# Mutating a minibinder against a Rieske (2Fe-2S) protein

The target is a Rieske (2Fe-2S) protein from Cellvibrionaceae.

Target sequence: MFHPLEKLHLLHEGYKRAFKVGHLHLLLIQSEGRTFLIENRCPHMDSPLGNGSVRQDIIRCPKHGIEFNLLTGKGSAPGCLAPLKIFTPAYEGNLIGIVL

Starting binder sequence: QQQQMSSSAAEAAELIRELKKYIRMALQHIEDLERIIRAAKKEKDGDKKKELKRDFRHTLRKLRRDIRQVRITLRKLRKAMKKNQ

The predicted pose of the binder on its target:
């Protein structure tokens, strides 16, 4: 089932907004000409990522500063951390969203 | 001398990164235009169809801006390469 999140024309460079679909906490990001849809939860300590900074396809967790690659989900810090949960955006008409 | 070459190479690399960014933005806006056209052709509600046509025009303007930025970035890159001659 398609769950709309945002209108396409409202996306812009630097867009970052949190959404909730059922129990799922999502973060929609547009950076460097790419659109990312990730779980709004840092794998390190489960803190929200919504206030994290985004730069060059990297999101930095605001709690401990751990960085994750938005393309792969891999953390850049040493250690074995679970990757970010990444979703593929879905599109319907002039809307971007998620199919669950 | 090493620092000068490294700084000039860093400028060119940054401009190439910006170029890739604007090309990706343009490609994304082209995809959006296709989605909006398909939706507008199927839409029977007049008000929603007008909204889709407005979204098309807005997205087309964004694409034109992306293309302009590509041209600007190419000009800057040519100037950066000329400085190293």
């Amino acid at each position: 089932m398609f769950h709309p999140l945002e209108k396409l024309h409202l996306l812009h460079e630097g867009y970052k907004r949190a959404f909730k679909v059922g129990h799922l906490h999502l973060l929609l990001i547009q950076s460097e000409g790419r659109t990312f849809l990730i779980e709004n939860r840092c794998p390190h300590m489960d803190s929200p990522l919504g206030n994290g900074s985004v730069r060059q396809d990297i999101i930095r967790c605001p709690k401990h500063g751990i960085e994750f690659n938005l393309l792969t989900g891999k953390g850049s810090a040493p250690g074995c951390l679970a990757p970010l949960k990444i979703f593929t955006p879905a599109y319907e008409g002039n809307l971007i969203g998620i199919v669950l | 001398q090493q620092q000068q070459m490294s700084s000039s190479a860093a400028e060119a690399a940054e401009l190439i990164r910006e170029l890739k960014k604007y090309i990706r933005m343009a490609l994304q806006h082209i995809e959006d235009l296709e989605r909006i056209i398909r939706a507008a052709k199927k839409e029977k509600d007049g008000d929603k169809k007008k909204e889709l046509k407005r979204d098309f025009r807005h997205t087309l303007r964004k694409l034109r801006r992306d293309i302009r930025q590509v041209r600007i970035t190419l000009r800057k890159l040519r100037k950066a390469m000329k400085k190293n001659q």

All structures and effects on binding described here come from computational prediction, not from laboratory measurement.

## Trial 1: L15→V

Problem: Is the L15→V variant predicted to bind less or more avidly than the starting design, our first incumbent?

Solution: About equally avidly, so the incumbent stays. Position 15 lies in the binder's first helix, where neither leucine nor the smaller valine keeps a lasting contact with the target. Elsewhere, binder R24 gains a salt bridge to target E32, without evident benefit.

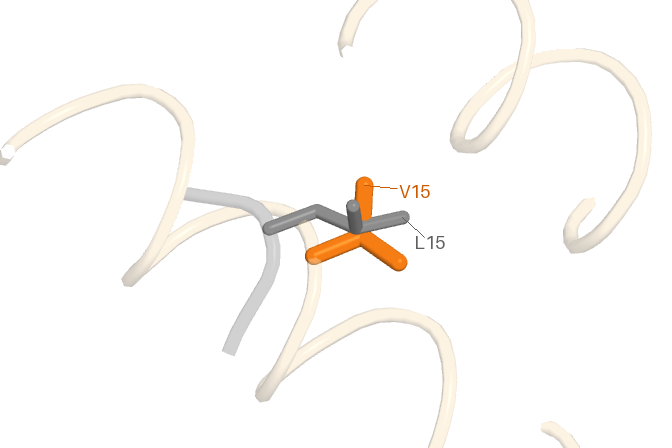
L15→V, with the old side chain gray and the new one orange; target residues, blue in close-ups, are too distant to appear here. These views use one predicted model apiece and draw its polar contacts as dashes; only those that persist from model to model count as bonds in the text.

## Trial 2: R35→Q

Problem: Is the R35→Q variant predicted to bind the target more strongly?

Solution: No, it appears to bind far more weakly, and is dropped. In the first helix, R35 rests against target L8 and Y91; with glutamine, the binder cannot be placed reliably on the target. Arginine's long hydrocarbon stem may suit this hydrophobic patch better than a shorter side chain ending in a polar amide.

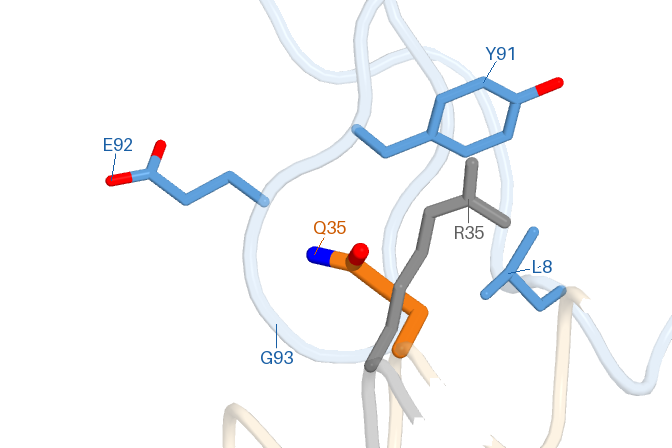
R35→Q beside target L8, Y91, E92 and G93.

## Trial 3: R24→Y + R35→Q + L52→F + D55→E

Problem: Is this variant modelled as binding more tightly or more loosely than the incumbent?

Solution: Far more loosely, and no mutation is kept. In the incumbent, R24 meets target E32, G33 and R34, while R35 meets target L8 and Y91. On the second helix, L52 touches target N94, and D55 hydrogen-bonds to target H9 and N94. The variant has no dependable binding arrangement. R35→Q was very damaging alone and could suffice to explain this, leaving the other mutations' effects unknown.

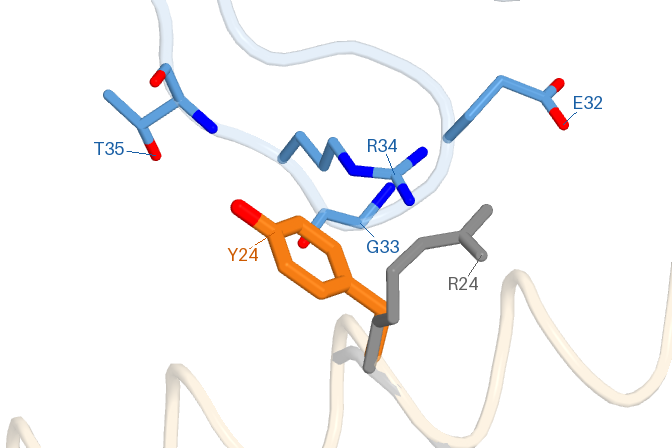
R24→Y near target E32, G33, R34 and T35, with the variant overlaid on the incumbent's pose.

## Trial 4: R24→Q

Problem: True or false: compared with the incumbent, R24→Q changes predicted binding very little.

Solution: False; predicted binding deteriorates, so arginine stays. From the first helix, R24 hydrogen-bonds to the backbone of target E32 and lies against target G33 and R34. Glutamine retains only the G33 contact. Arginine's reach and backbone bond seem to outweigh any repulsion from the positive target R34.

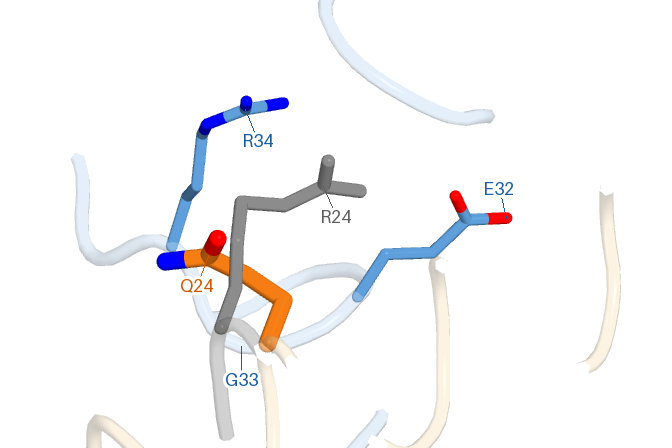
R24→Q beside target E32, G33 and R34.

## Trial 5: H58→I

Problem: Describe the predicted binding consequence of H58→I.

Solution: Improvement. This variant becomes the incumbent. On the second helix, H58 only grazes target H9, whereas isoleucine settles against it. A branched hydrocarbon probably offers the target's ring a better packing surface. The gain comes even though binder D55 loses its hydrogen bond to that same histidine.

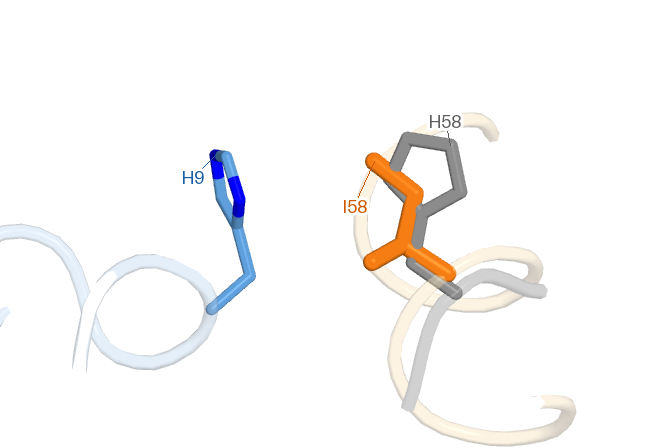
H58→I beside target H9.

## Trial 6: R17→S + L52→I + D55→Q + T59→S

Problem: Does this combination impair predicted binding?

Solution: Yes, severely, and it is discarded. In the incumbent, R17 forms a salt bridge with target E32, L52 touches target N94, and T59 brushes target H9. Binder D55 lies against target H9 and hydrogen-bonds to target N94. The variant's position on the target is uncertain. Removing the charges at binder positions 17 and 55 may weaken polar contacts on both helices, but no single mutation can be blamed.

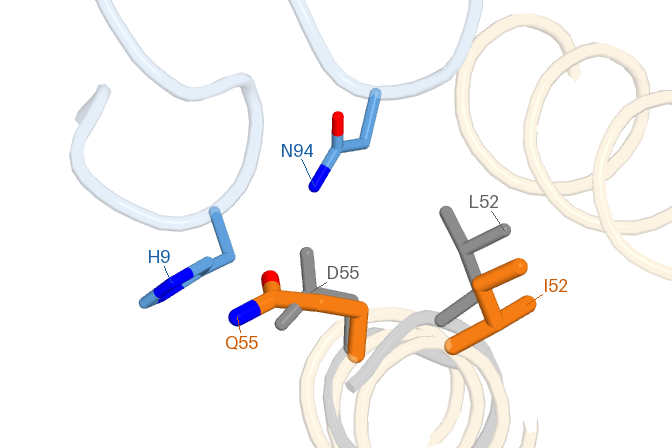
D55→Q and L52→I near target H9 and N94, with the variant overlaid on the incumbent's pose.

## Trial 7: R35→I

Problem: Should we expect the R35→I variant to bind less or more avidly than the incumbent?

Solution: Far less avidly, by prediction, so R35 remains. Arginine leans on target Y91 in the incumbent, while the isoleucine variant finds no convincing fit. Hydrophobicity alone is apparently insufficient. Since glutamine also fares poorly, the position may need a long, flexible stem that short, branched isoleucine cannot supply.

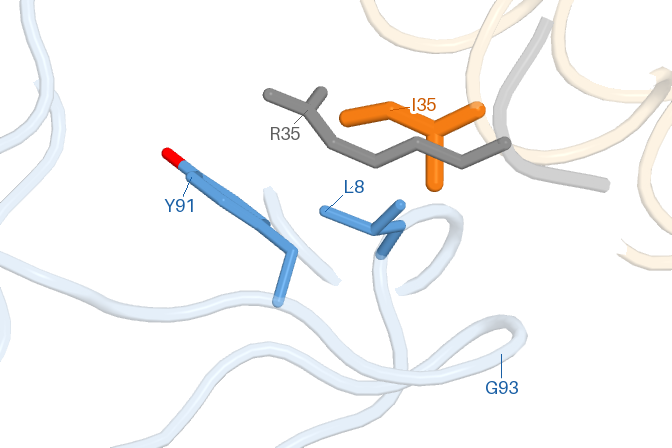
R35→I beside target L8, Y91 and G93.

## Trial 8: R24→T + Q28→N + D55→Q + I58→N

Problem: Is this variant predicted to bind the target more strongly?

Solution: No, it appears to bind much more weakly, and the incumbent stands. The mutations replace binder residues that hydrogen-bond to the target: R24 to the E32 backbone, Q28 to Q30 and T35, and D55 to N94. They also remove the isoleucine against target H9. No trustworthy complex emerges. Altered side-chain lengths could disrupt these bonds, though the individual effects cannot be separated.

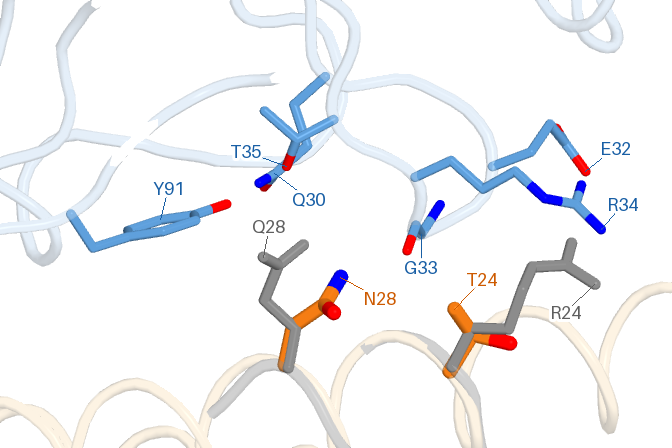
Q28→N and R24→T near target Q30, E32, G33, R34 and T35, with the variant overlaid on the incumbent's pose.

## Trial 9: I36→Y

Problem: Does the I36→Y variant bind more tightly or more loosely than the incumbent in the prediction?

Solution: More tightly, and it becomes the incumbent. On the first helix, I36 scarcely reaches target N94. Tyrosine lies against both target N94 and L8. Its larger ring plausibly fills space that isoleucine leaves open and gives the target's leucine a broad nonpolar partner.

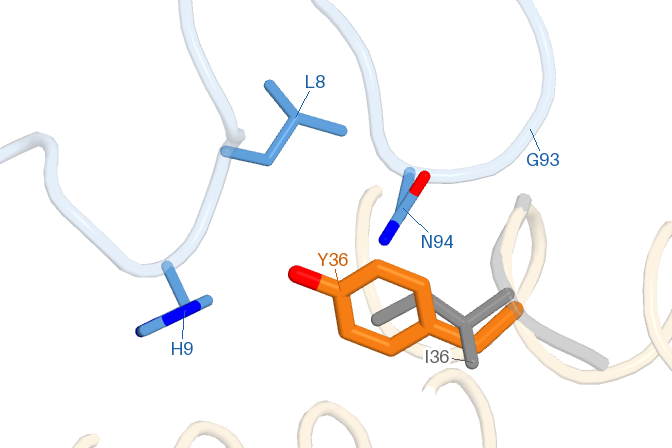
I36→Y beside target L8, H9, G93 and N94.

## Trial 10: K21→M + E31→D + D32→N + N84→A

Problem: True or false: these mutations together change predicted binding very little.

Solution: True, and none is carried forward. Binder position 21 still touches target E32, and binder position 32 still touches target L8, suggesting that neither contact needs a charge on the binder. Binder positions 31 and 84 have no persistent target contact before or after. Elsewhere, binder M25 and Q28 gain contacts with target E13 and G33 respectively, while binder K62 loses its hydrogen bond to the target L11 backbone.

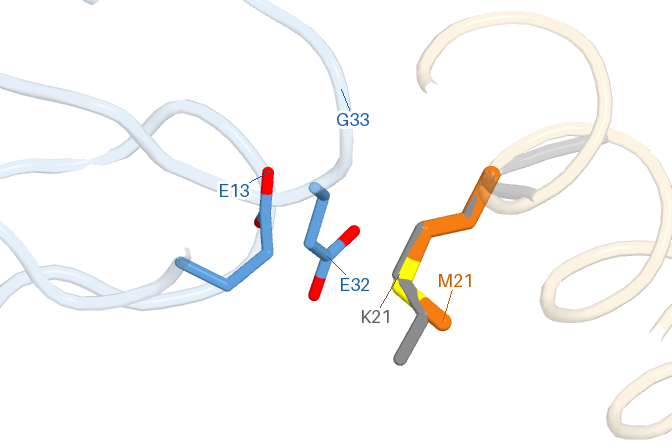
K21→M beside target E13, E32 and G33.

## Trial 11: D55→A

Problem: What is the computed consequence of D55→A for binding?

Solution: Decline. Aspartate is retained. Alanine still touches target H9, but its methyl group cannot reproduce aspartate's hydrogen bond to target N94. That loss is the likely cause, suggesting that this second-helix position needs a polar partner for the target's amide.

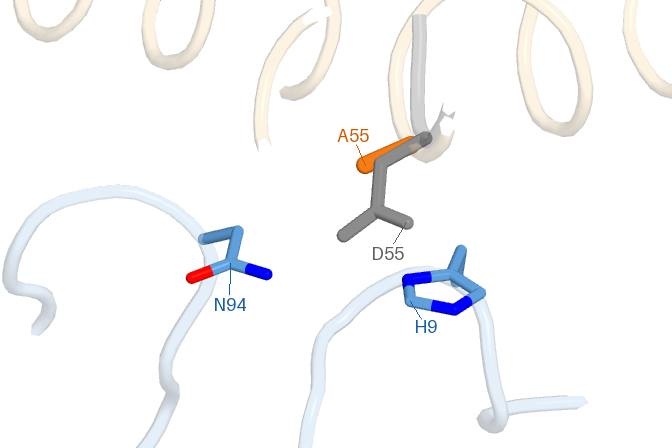
D55→A beside target H9 and N94.

## Trial 12: L33→M

Problem: Is L33→M expected to impair binding to the target?

Solution: No; predicted binding is left intact, and the incumbent stays. Although position 33 neighbours interface residues on the first helix, neither leucine nor methionine engages the target consistently. Exchanging these similarly sized hydrophobic side chains seems to matter little.

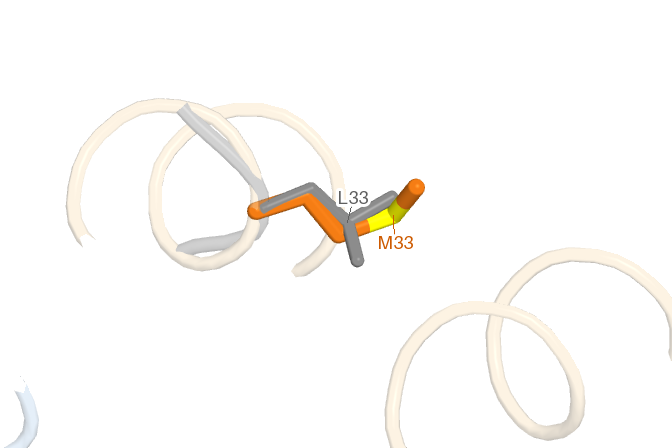
L33→M, with no target residue near enough to be drawn.

## Trial 13: R24→Q

Problem: With I58 and Y36 now in the binder, is the R24→Q variant predicted to bind less or more avidly than the incumbent?

Solution: Less avidly, so R24 is kept again. Glutamine loses the hydrogen bond to the target E32 backbone and only skims target E32, G33 and R34. Binder Q28 also loses its hydrogen bond to target T35. Better packing elsewhere apparently does not make arginine's hold on this turn dispensable.

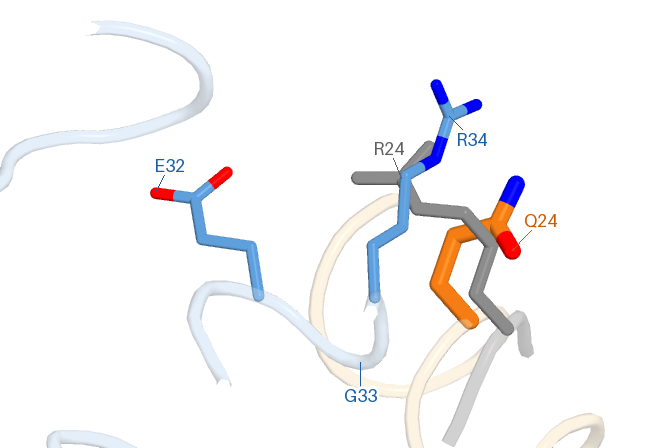
R24→Q near target E32, G33 and R34.

## Trial 14: R54→E

Problem: Is the R54→E variant predicted to bind more strongly?

Solution: No, it appears comparable, and is not adopted. This mutation reverses a charge on the second helix, right beside binder D55, yet neither side chain maintains contact with the target. That probably explains why so large a chemical change is tolerated.

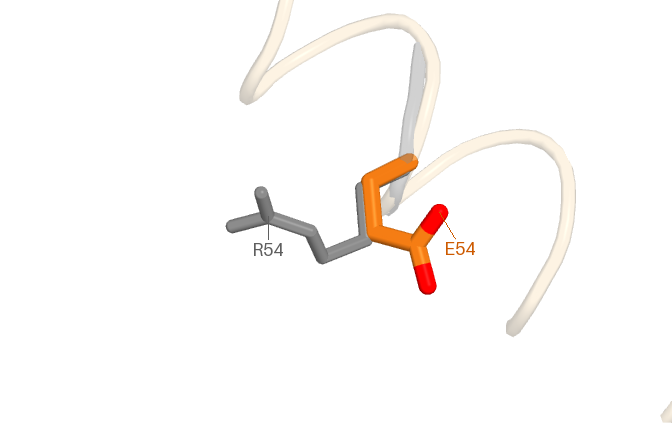
R54→E, with no target residue close enough to show.

## Trial 15: I16→R + K20→M + D32→Y + K53→R

Problem: Is this variant expected to bind more tightly or more loosely than the incumbent?

Solution: More tightly in the prediction, and all four mutations enter the new incumbent. Only binder position 32 has a regular target contact, meeting L8 before and after. An aromatic ring should suit that leucine better than a carboxylate does, but D32→Y is not tested alone, so the credit belongs to the set. Elsewhere, binder R24 gains a salt bridge to target E32, and binder M25 comes to rest against target E13 and G33.

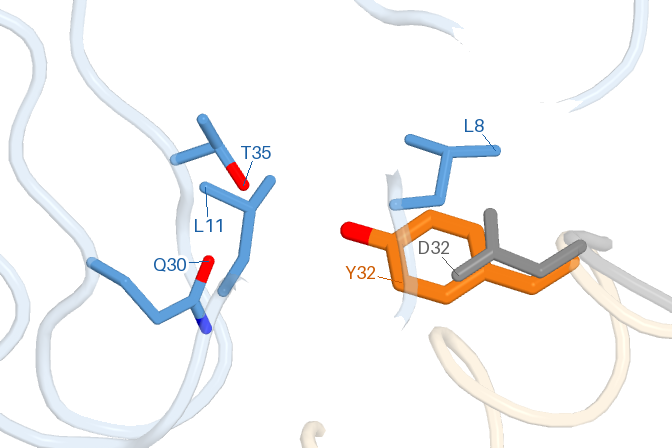
D32→Y beside target L8, L11, Q30 and T35.

## Trial 16: M25→I

Problem: True or false: compared with the incumbent, M25→I makes little difference to modelled binding.

Solution: True, so methionine stays. Both side chains reach target E13 and G33 from the first helix, suggesting that either nonpolar shape serves. Binder R17 gains a salt bridge to target E32 and binder R24 loses its packing against target G33, with no clear net effect.

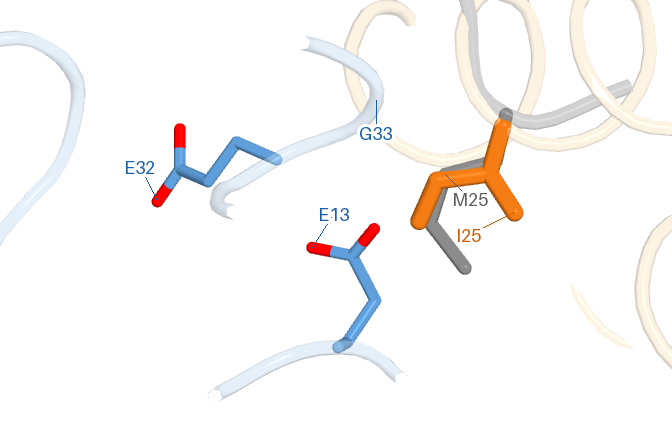
M25→I beside target E13, E32 and G33.

## Trial 17: Y32→F

Problem: Give the predicted effect of Y32→F on binding.

Solution: None. The incumbent keeps tyrosine. Phenylalanine preserves the contact with target L8, so tyrosine's hydroxyl appears unnecessary for it. Binder R24 again loses its packing against target G33 at no apparent cost.

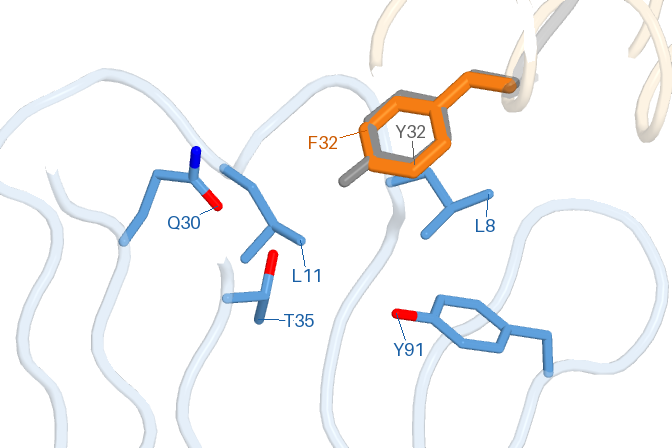
Y32→F beside target L8, L11, Q30, T35 and Y91.

## Trial 18: R35→A + Y36→Q + L52→Q + R54→K

Problem: Do these mutations impair computed binding to the target?

Solution: Yes, greatly, and all are dropped. Where R35 rests on target Y91, alanine only brushes target Y91 and G93. Binder Q36 touches and hydrogen-bonds to target N94 but lacks tyrosine's contact with target L8. Binder Q52 hardly reaches target N94, which leucine lies against, and position 54 remains uninvolved.

Elsewhere, binder M25 loses its contacts with target E13 and G33, and binder E51 loses its salt bridge to target K7. New contacts from binder Y32 to target Q30 and Y91, and added packing of binder D55 against target N94, do not compensate. Lost nonpolar packing is a plausible cause, though no mutation is isolated.

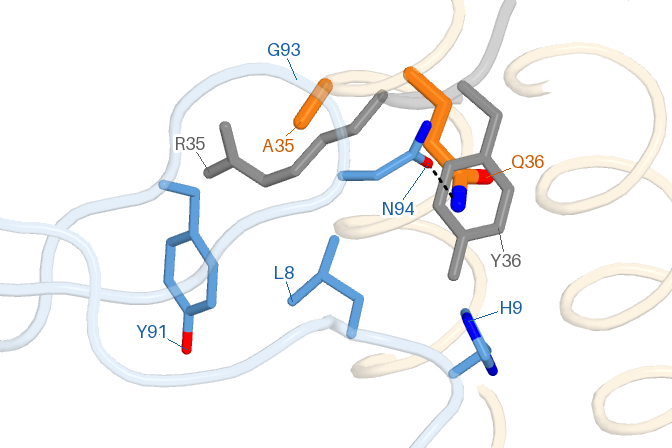
Y36→Q and R35→A beside target L8, H9, Y91, G93 and N94.

## Trial 19: R35→M

Problem: Is the R35→M variant predicted to bind less or more avidly than the incumbent?

Solution: About equally avidly, so the incumbent stands. Methionine lies against target Y91 as arginine does. Set beside the glutamine and isoleucine results, this suggests that a long, unbranched nonpolar stretch matters more than positive charge. However, methionine is tested in a binder that already has Y32 and Y36, which may make the position more forgiving.

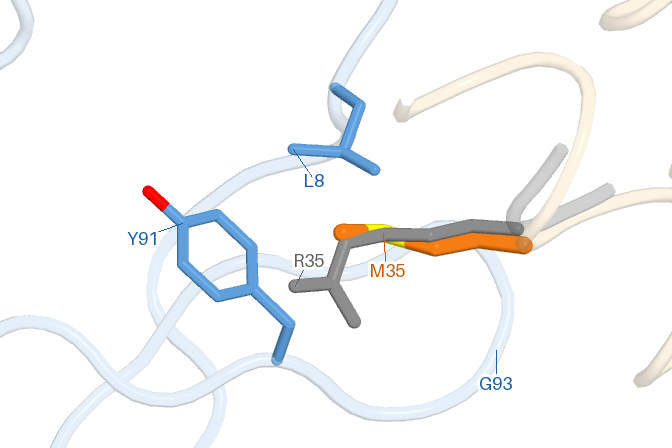
R35→M beside target L8, Y91 and G93.

## The final design

The best design is the incumbent from trial 15, carrying I16→R + K20→M + D32→Y + I36→Y + K53→R + H58→I. It is predicted to bind far better than the starting design, and its interface is modelled with confidence.

Final binder sequence: QQQQMSSSAAEAAELRRELMKYIRMALQHIEYLERYIRAAKKEKDGDKKKELRRDFRITLRKLRRDIRQVRITLRKLRKAMKKNQ

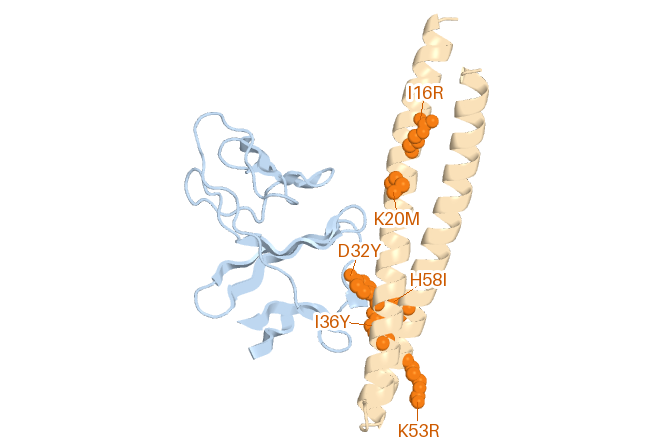
The whole final complex, with the target pale blue, the binder pale orange and side chains that differ from the start as orange spheres.

## What this target wants from a binder

The predictions favor generous nonpolar contact with target L8, H9 and Y91. Tyrosine at binder position 36, spanning target L8 and N94, and isoleucine at 58, against target H9, each help on their own. Binder position 35 does best with a long, flexible side chain, arginine or methionine, against target Y91. Tyrosine and phenylalanine serve about equally at binder position 32, although the ring's own contribution is unproven.

They also favor keeping particular polar contacts: binder R24 with the backbone of target E32, and binder D55 with target N94. Other polar links in the final model are not tested singly: binder Q28 with target Q30 and T35, binder E51 with target K7 and N94, and binder K62 with the target H9 backbone. Binder K21, M25, A39 and L52 add packing, with isoleucine an acceptable alternative at 25.

The changes to avoid, on these predictions, are glutamine or isoleucine at binder position 35, glutamine at 24 and alanine at 55. Every combination that replaces one of these three residues also fares far worse. Single mutations away from the contact surface, at binder positions 15, 33 and 54, leave predicted binding about where it was.